Editing a nanobody against a DUF4326 protein

The target is a DUF4326 domain-containing protein from Actinomycetes: MPQRIQRKRTKGWRMPEGAIYVGRPTIFGNPFVIGAIADRRYFGIVQQIEVAGPAHAVELYRDWLTNPHSSFITGFARMHPTLIIDKLRGRDLACWCPLSSPCHADVLLEVANS

The starting binder is a nanobody, numbered sequentially rather than by an antibody scheme: QVQLVESGGALVQPGGSLRLSCAASGFTISNYIARWYRQAPGKEREWVAGMILGWNIPSYEDSVKGRFTISRDDARNTVYLQMNSLKPEDTAVYYCNVLAYGNYWGQGTQVTVSS

Predicted complex (target, then binder):
């Protein structure tokens, strides 16, 4: 089963063959930044939502990718799920996040291997 | 309070058809990922089909492509698996799975394909 991998800065660490880095600044990076404001258009009003932590950032990313009617204004083009499937299916995904922490790579694994 | 309930499993002859249903309650499925898994006796549970519900994008395991079709009915908050051209190796307990803010499973429904 494809897995999430923690990319590390330790000497000698190398990306496993076939794994893909999905953090910023790649197109797969999570635009919902912890401690920043995410804007959402709701009935003509821009609603401001503070991104409170890792789980919250991942929840917003999940909605943005899996809800075609998501109204978040991120400044980034939303990837169509077929792009995620085409590029990431069957691949281990690497990010800097500790494996004990929620990470947007979990959402990408879910979408790519649906 | 989230609940998934599978139904429609039955005994059928080879070449027959069945439609499985997965009715969800306690949340609305329309933007989540739904999957069907199956488990034969003494075997590991295996993925069969999935759908990114919000985008209506299905995926299938190779051995069921062209025979099985995943679909949904938002008005009934329900996911289906239409199974055609059934073979003895399709015999298993079939499980519905929904990936939402949690990972939810139904109880399973038995499908038996035998002469």
């Amino acid at each position: 089963m494809p897995q999430r991998i923690q990319r590390k800065r330790t000497k000698g660490w190398r990306m496993p063959e076939g794994a893909i880095y999905v953090g910023r600044p790649t197109i797969f990076g999570n635009p919902f930044v912890i401690g920043a404001i995410a804007d959402r258009r709701y009935f003509g009003i821009v609603q401001q939502i503070e991104v409170a932590g890792p789980a919250h950032a991942v929840e917003l990313y999940r909605d943005w990718l899996t809800n075609p009617h998501s109204s978040f204004i991120t400044g980034f083009a939303r990837m169509h799920p077929t792009l995620i499937i085409d590029k990431l299916r069957g691949r281990d995904l690497a990010c800097w996040c500790p494996l004990s922490s929620p990470c947007h790579a979990d959402v990408l694994l879910e979408v790519a291997n649906s | 309070q989230v609940q998934l309930v599978e139904s429609g499993g039955a005994l059928v002859q080879p070449g027959g058809s069945l439609r499985l249903s997965c009715a969800a309650s306690g949340f609305t499925i329309s933007n989540y990922i739904a999957r069907w898994y199956r488990q034969a006796p003494g075997k590991e549970r295996e993925w069969v089909a999935g759908m990114i519900l919000g985008w209506n994008i299905p995926s299938y395991e190779d051995s069921v492509k062209g025979r099985f079709t995943i679909s949904r009915d938002d008005a009934r908050n329900t996911v289906y698996l239409q199974m055609n051209s059934l073979k003895p190796e399709d015999t298993a307990v079939y499980y519905c799975n929904v990936l939402a803010y949690g990972n939810y499973w139904g109880q399973g429904t038995q499908v038996t394909v035998s002469s």

All structures and binding outcomes here are computed predictions, not experimental measurements.

What does W55E do to the starting design, whose Trp55 hydrogen-bonds to the backbone of target Leu65 and rests against Thr66, Pro68, Arg78, His80 and Pro81? The modelled interaction gets much weaker, so the starting design remains the incumbent, the best so far. No reliable binding pose emerges, probably because a small, charged glutamate cannot cover the surface that the broad indole ring does.

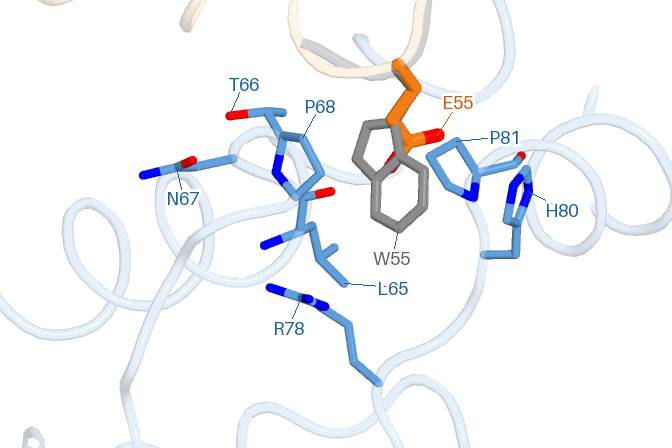
W55E overlaid on the earlier pose, with the old side chain gray, the new one orange and target residues, including Leu65, His80 and Pro81, blue. In every panel, a dashed line is a polar contact in that particular model; only those that persist from model to model count as bonds in the text.

How about L99F, at a CDR3 leucine that touches target Glu110? This candidate comes out ahead in the prediction and becomes the incumbent. Phe99 reaches target Arg62 and Val107 as well as Glu110, while binder Tyr32 meets Arg62 and binder Arg35 gains a salt bridge to Glu110 and a hydrogen bond to its backbone. The larger ring seems to fill the space between two target helices better.

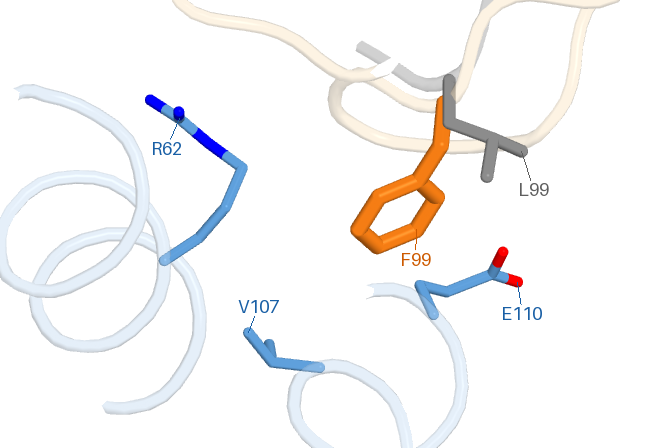
L99F with target Arg62, Val107 and Glu110.

What if F99W enlarges that ring while I52V trims a CDR2 isoleucine lying against target Ser114? The pair is predicted to improve binding, and both edits are kept. Trp99 retains the ring's contacts and hydrogen-bonds to target Glu110, which loses its bond to binder Asn103. Val52 meets target Pro81, binder Ile57 adds target His80 and Thr82, and binder Arg35 bonds to the backbone of target Asn113. The indole's hydrogen-bond donor may help, but neither edit can be credited alone.

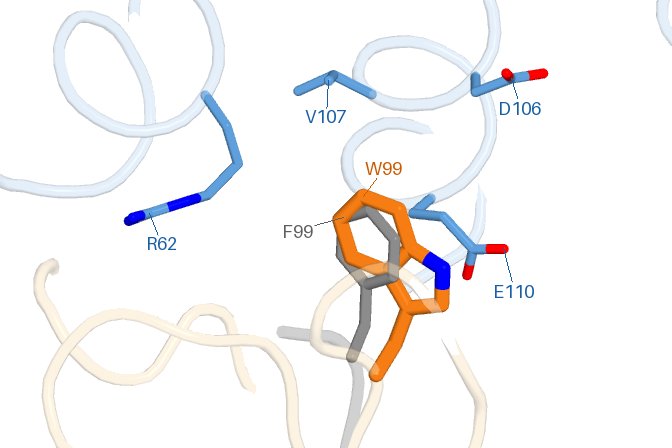
F99W with target Arg62, Asp106, Val107 and Glu110.

Binder Ser59 hydrogen-bonds to target Arg89, so what happens with S59E? The modelled interaction gets far weaker, and the candidate cannot be placed with confidence. Glutamate looks like a natural partner for arginine, but the position may only have room for a short side chain.

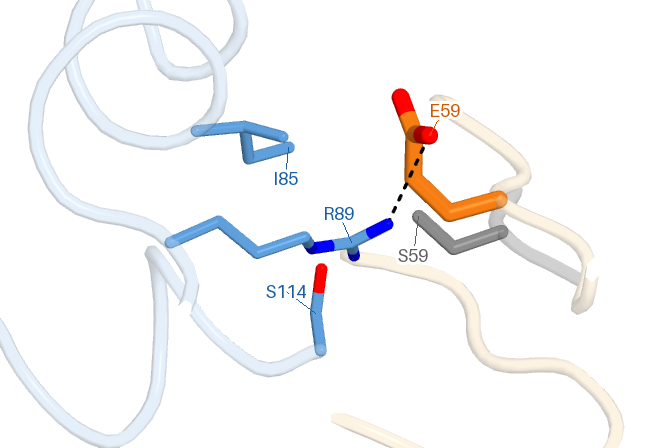
S59E with target Ile85, Arg89 and Ser114.

What about R35H with V52L, changing the arginine that holds target Glu110 and Asn113 and the valine on target Pro81? The candidate comes out far behind in the prediction, with no dependable pose. Histidine is shorter and mostly uncharged, so it probably gives up the salt bridge, though leucine's extra bulk could also contribute.

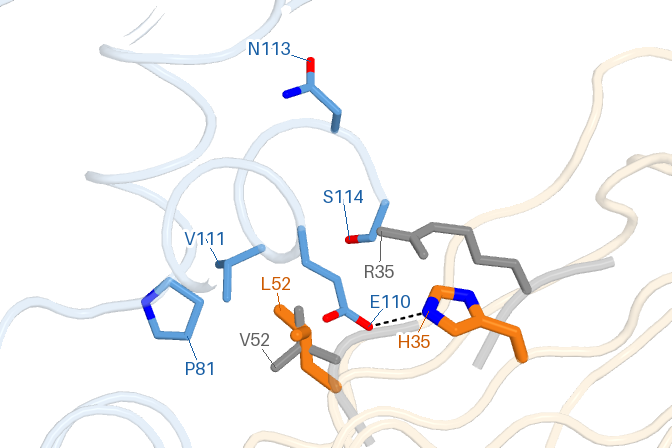
V52L and R35H with target Pro81, Glu110 and Asn113.

Binder Asn31 touches target Asn67 and bonds through its backbone to target Arg62 and Thr66. How does N31Q fare alongside R35K, at the arginine paired with target Glu110? Together they are predicted to impair binding greatly. Gln31 gains a hydrogen bond to Asn67 but loses the one to Arg62, and binder Tyr101 lets go of target Val58. Lys35 keeps the salt bridge without the bonds to the target backbone, suggesting that charge alone may not replace arginine's branched head.

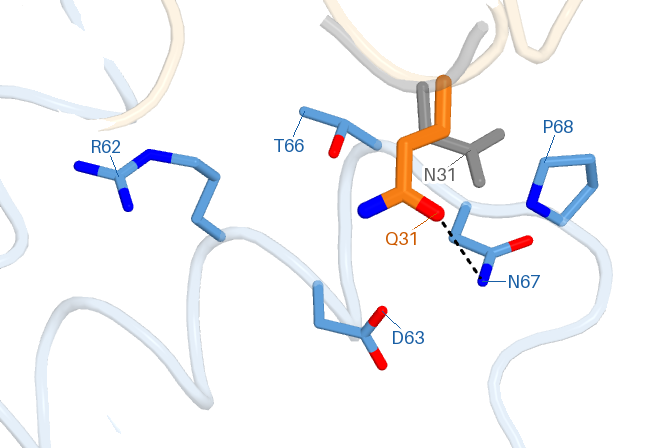
N31Q with target Arg62, Thr66 and Asn67.

What does G54L do, where the binder's glycine only grazes target Thr66 and Pro68? The modelled interaction gets much weaker, and no convincing complex forms. There may be too little space for leucine, or CDR2 may need glycine's backbone freedom to position its neighbouring Trp55.

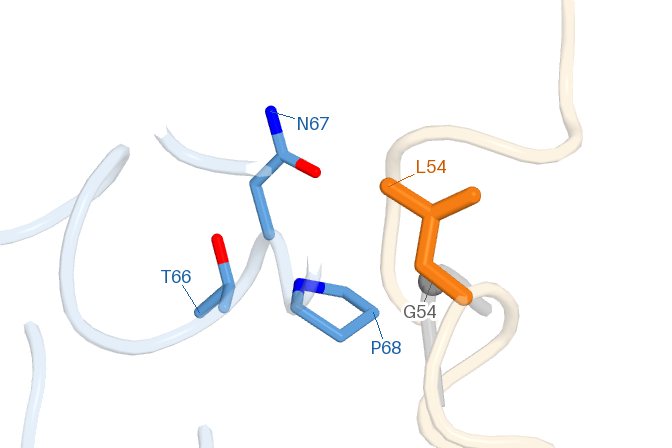
G54L with target Thr66, Asn67 and Pro68.

And Y32R, at the CDR1 tyrosine that leans on target Arg62? This candidate comes out behind in the prediction. Arg32 puts a positive charge close to Arg62, and binder Tyr101 loses its hydrogen bond to the backbone of target Val58. Repulsion in place of an aromatic contact is the likely cost.

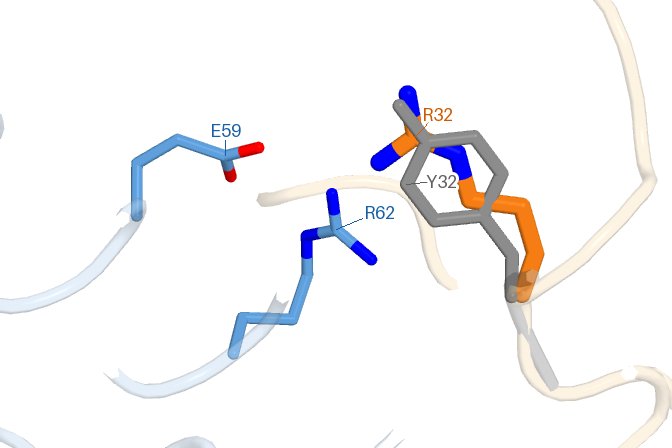
Y32R with target Glu59 and Arg62.

Binder Tyr101 bonds to the backbone of target Val58 and Glu59 and also touches Arg62 and Val107. What happens when Y101A accompanies R35K, opposite target Glu110? The pair is predicted to impair binding severely. Ala101 makes no lasting contact, and Lys35 again keeps the salt bridge and touches target Ser114 but lacks the backbone bonds. Lysine is a suspect in both candidates that carry it, though neither isolates it.

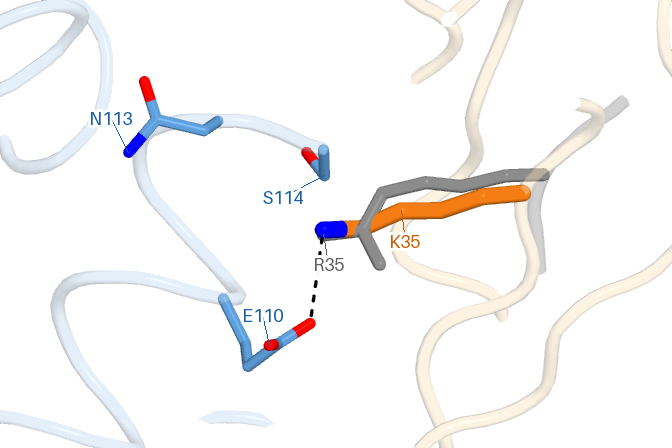
R35K with target Glu110, Asn113 and Ser114.

What if Y101F removes just the hydroxyl of that tyrosine, while G54P replaces the glycine near target Thr66 and Pro68? The prediction puts this candidate far behind, without a trustworthy pose. Phenylalanine cannot make the hydroxyl's hydrogen bonds, but given the G54L result, a rigid proline distorting CDR2 could be explanation enough.

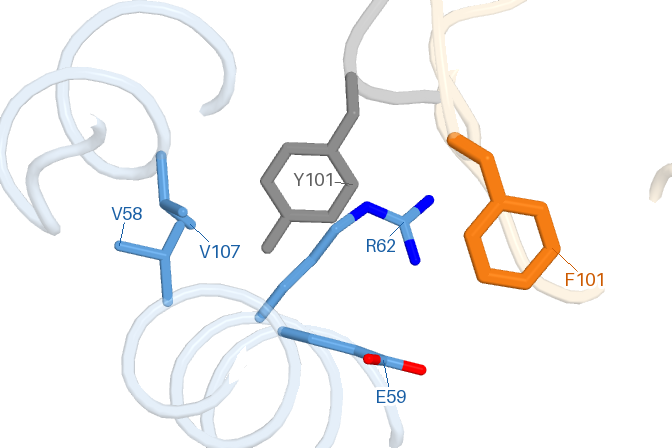
Y101F with target Val58, Glu59, Arg62 and Val107.

Binder Ile33 sits against target Glu110, Val111 and Ser114, next to the salt bridge made by binder Arg35. How do I33Q and R35I fare together? The modelled interaction gets far weaker, and the binder's placement becomes uncertain. The edits make a hydrophobic contact polar and a charged contact hydrophobic, so either could be a mismatch.

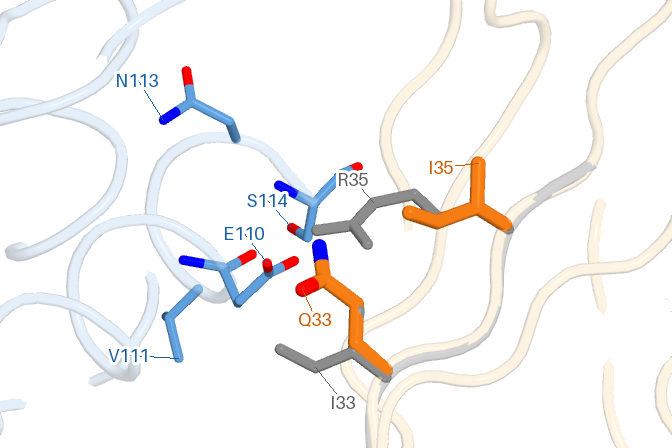
I33Q and R35I overlaid on the earlier pose, with target Glu110, Val111, Asn113 and Ser114.

What comes of I57V, shortening the isoleucine on target His80, Pro81 and Thr82, combined with Y101G, removing the tyrosine side chain from target Val58, Glu59, Arg62 and Val107? The pair is predicted to improve binding, and this candidate becomes the incumbent. Val57 keeps Pro81 and Thr82, while Gly101 merely brushes Arg62. Binder Asn31 and Arg35 also lose their bonds to target Arg62 and Asn113, respectively. These contacts do not explain the gain, but Tyr101 is evidently dispensable in this setting.

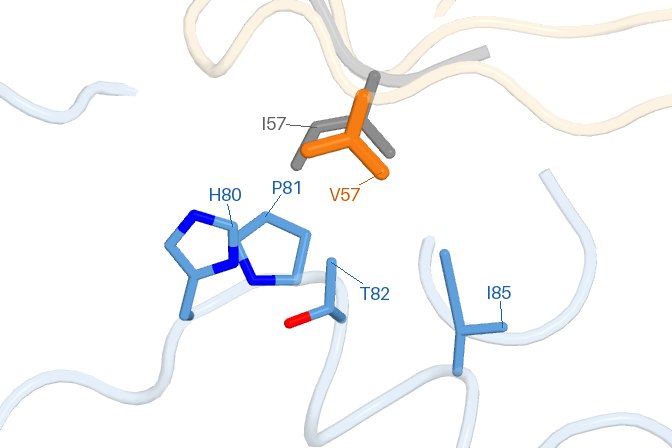
I57V with target His80, Pro81, Thr82 and Ile85.

How does S59P affect the design, at the serine bonded to target Arg89? The modelled interaction weakens sharply, leaving no credible pose. Proline removes the hydroxyl and constrains the backbone. Taken with S59E, this suggests that the site prefers a small, polar side chain.

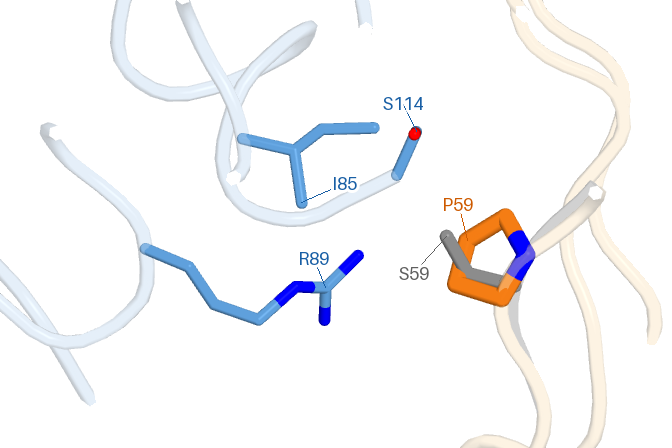
S59P overlaid on the earlier pose, with target Ile85, Arg89 and Ser114.

What about Y32W, enlarging the ring on target Arg62, with G50L, at a glycine that just reaches target Ser114? The candidate comes out far behind in the prediction, and its binding arrangement is unresolved. Leucine may crowd the end of the target chain, although its effect cannot be separated from the tryptophan's.

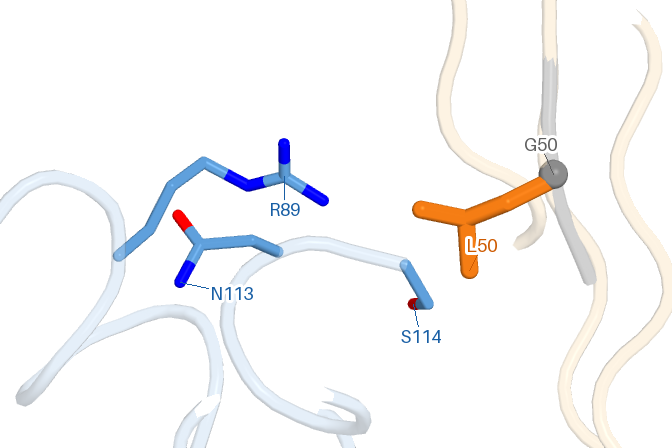
G50L overlaid on the earlier pose, with target Arg89, Asn113 and Ser114.

What if N31A and Y32G pare back the CDR1 side chains that touch target Asn67 and Arg62? They are predicted to impair binding heavily. Ala31 only skims target Asp63, Thr66 and Asn67, and Gly32 bonds through its backbone to Thr66. Binder Gly54 also gains a backbone bond to Thr66, but such additions apparently cannot make up for the lost side-chain packing.

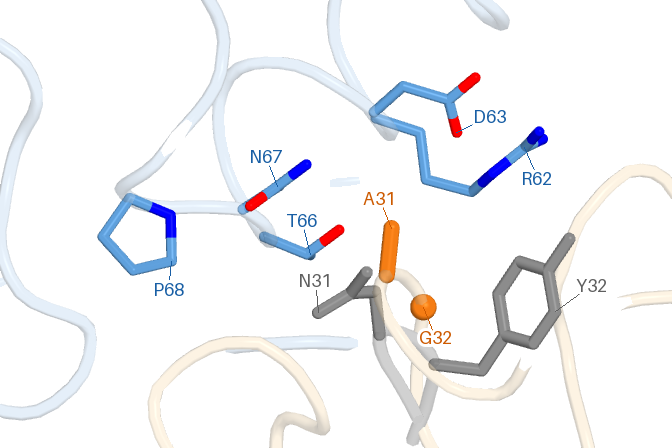
N31A and Y32G with target Arg62, Asp63, Thr66 and Asn67.

How do Y32F and G54S play out, taking a hydroxyl from the ring on target Arg62 and adding a small side chain near target Thr66 and Pro68? The modelled interaction gets much weaker. Phe32 hardly reaches Arg62, while Ser54 rests on Pro68. Either edit could be responsible, but the result fits the idea that binder position 54 needs glycine.

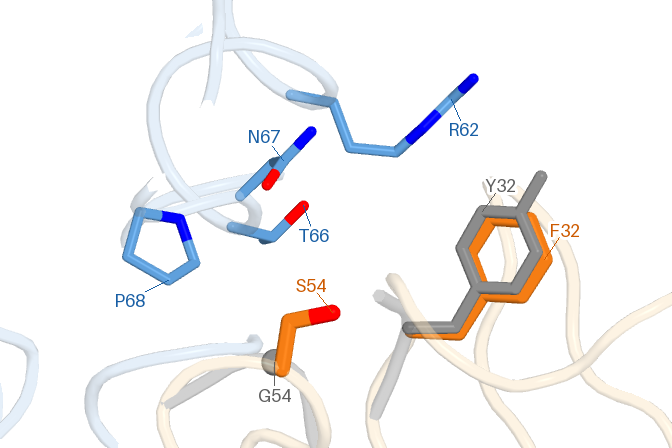
G54S and Y32F with target Arg62, Thr66, Asn67 and Pro68.

What happens with W55I and W99A, replacing the tryptophan between target Leu65 and Pro81 and the one on target Arg62, Val107 and Glu110? The candidate falls far behind in the prediction, with no well-defined complex. Two broad aromatic surfaces go at once, and the smaller side chains probably cannot fill their places.

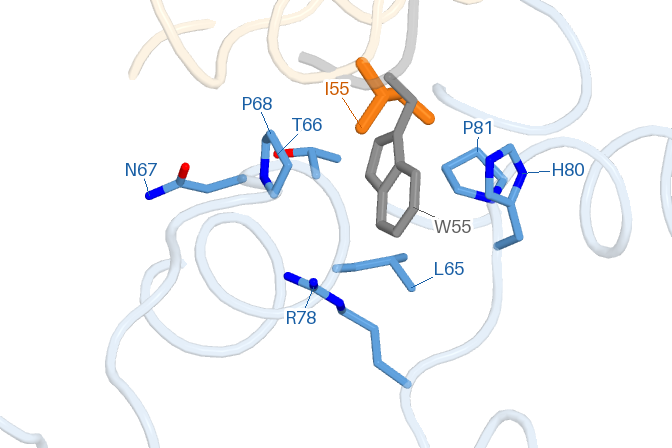
W55I with target Leu65, Thr66, Pro68, Arg78, His80 and Pro81.

And Y32W, opposite target Arg62, paired with V57K, at the valine on target Pro81 and Thr82? The combination is predicted to impair binding greatly. Trp32 still meets Arg62, and Lys57 keeps the valine's partners and adds target Ile85, so the contacts offer no clear explanation. One possibility is the cost of placing a charge against a largely nonpolar patch.

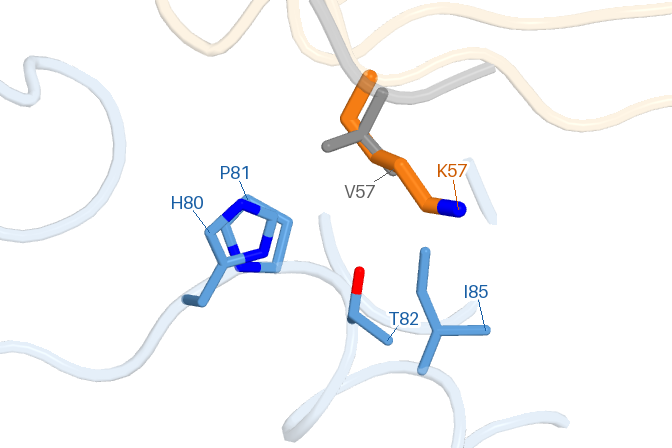
V57K with target His80, Pro81, Thr82 and Ile85.

The best design overall carries I52V, I57V, L99W and Y101G, and comes out far ahead of the start in the prediction, with a confidently modelled interface: QVQLVESGGALVQPGGSLRLSCAASGFTISNYIARWYRQAPGKEREWVAGMVLGWNVPSYEDSVKGRFTISRDDARNTVYLQMNSLKPEDTAVYYCNVWAGGNYWGQGTQVTVSS

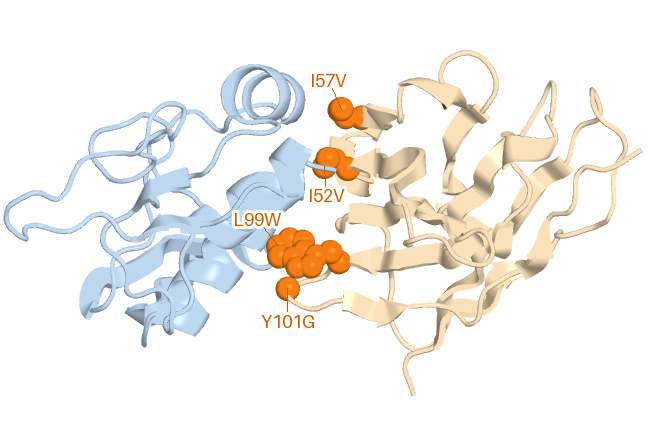
The final complex, with the target pale blue, the binder pale orange and the side chains that differ from the start as orange spheres.

Against this target, the predictions favor a binder with two large aromatic anchors. Trp55 covers the surface around target Leu65, Pro68 and Pro81, and Trp99 lies on target Arg62 and Val107 while hydrogen-bonding to Glu110. They also favor arginine at binder position 35, which engages both the charge and the backbone of Glu110, with hydrophobic Ile33 beside it on target Val111.

Around these, the preferred binder has Asn31 on target Thr66 and Asn67, Tyr32 on target Arg62, Trp47 on target Ser114 and a small Ser59 bonded to target Arg89. Compact valines at binder positions 52 and 57 meet target Pro81, and position 101 can do without a side chain. Several of these preferences rest on paired edits, and Trp47 is never varied.

The predictions argue against shrinking the anchors, replacing binder Gly54 or Ser59, or putting a positive charge next to target Arg62. More tentatively, they disfavor bulk at binder position 50 and lysine at 35 or 57.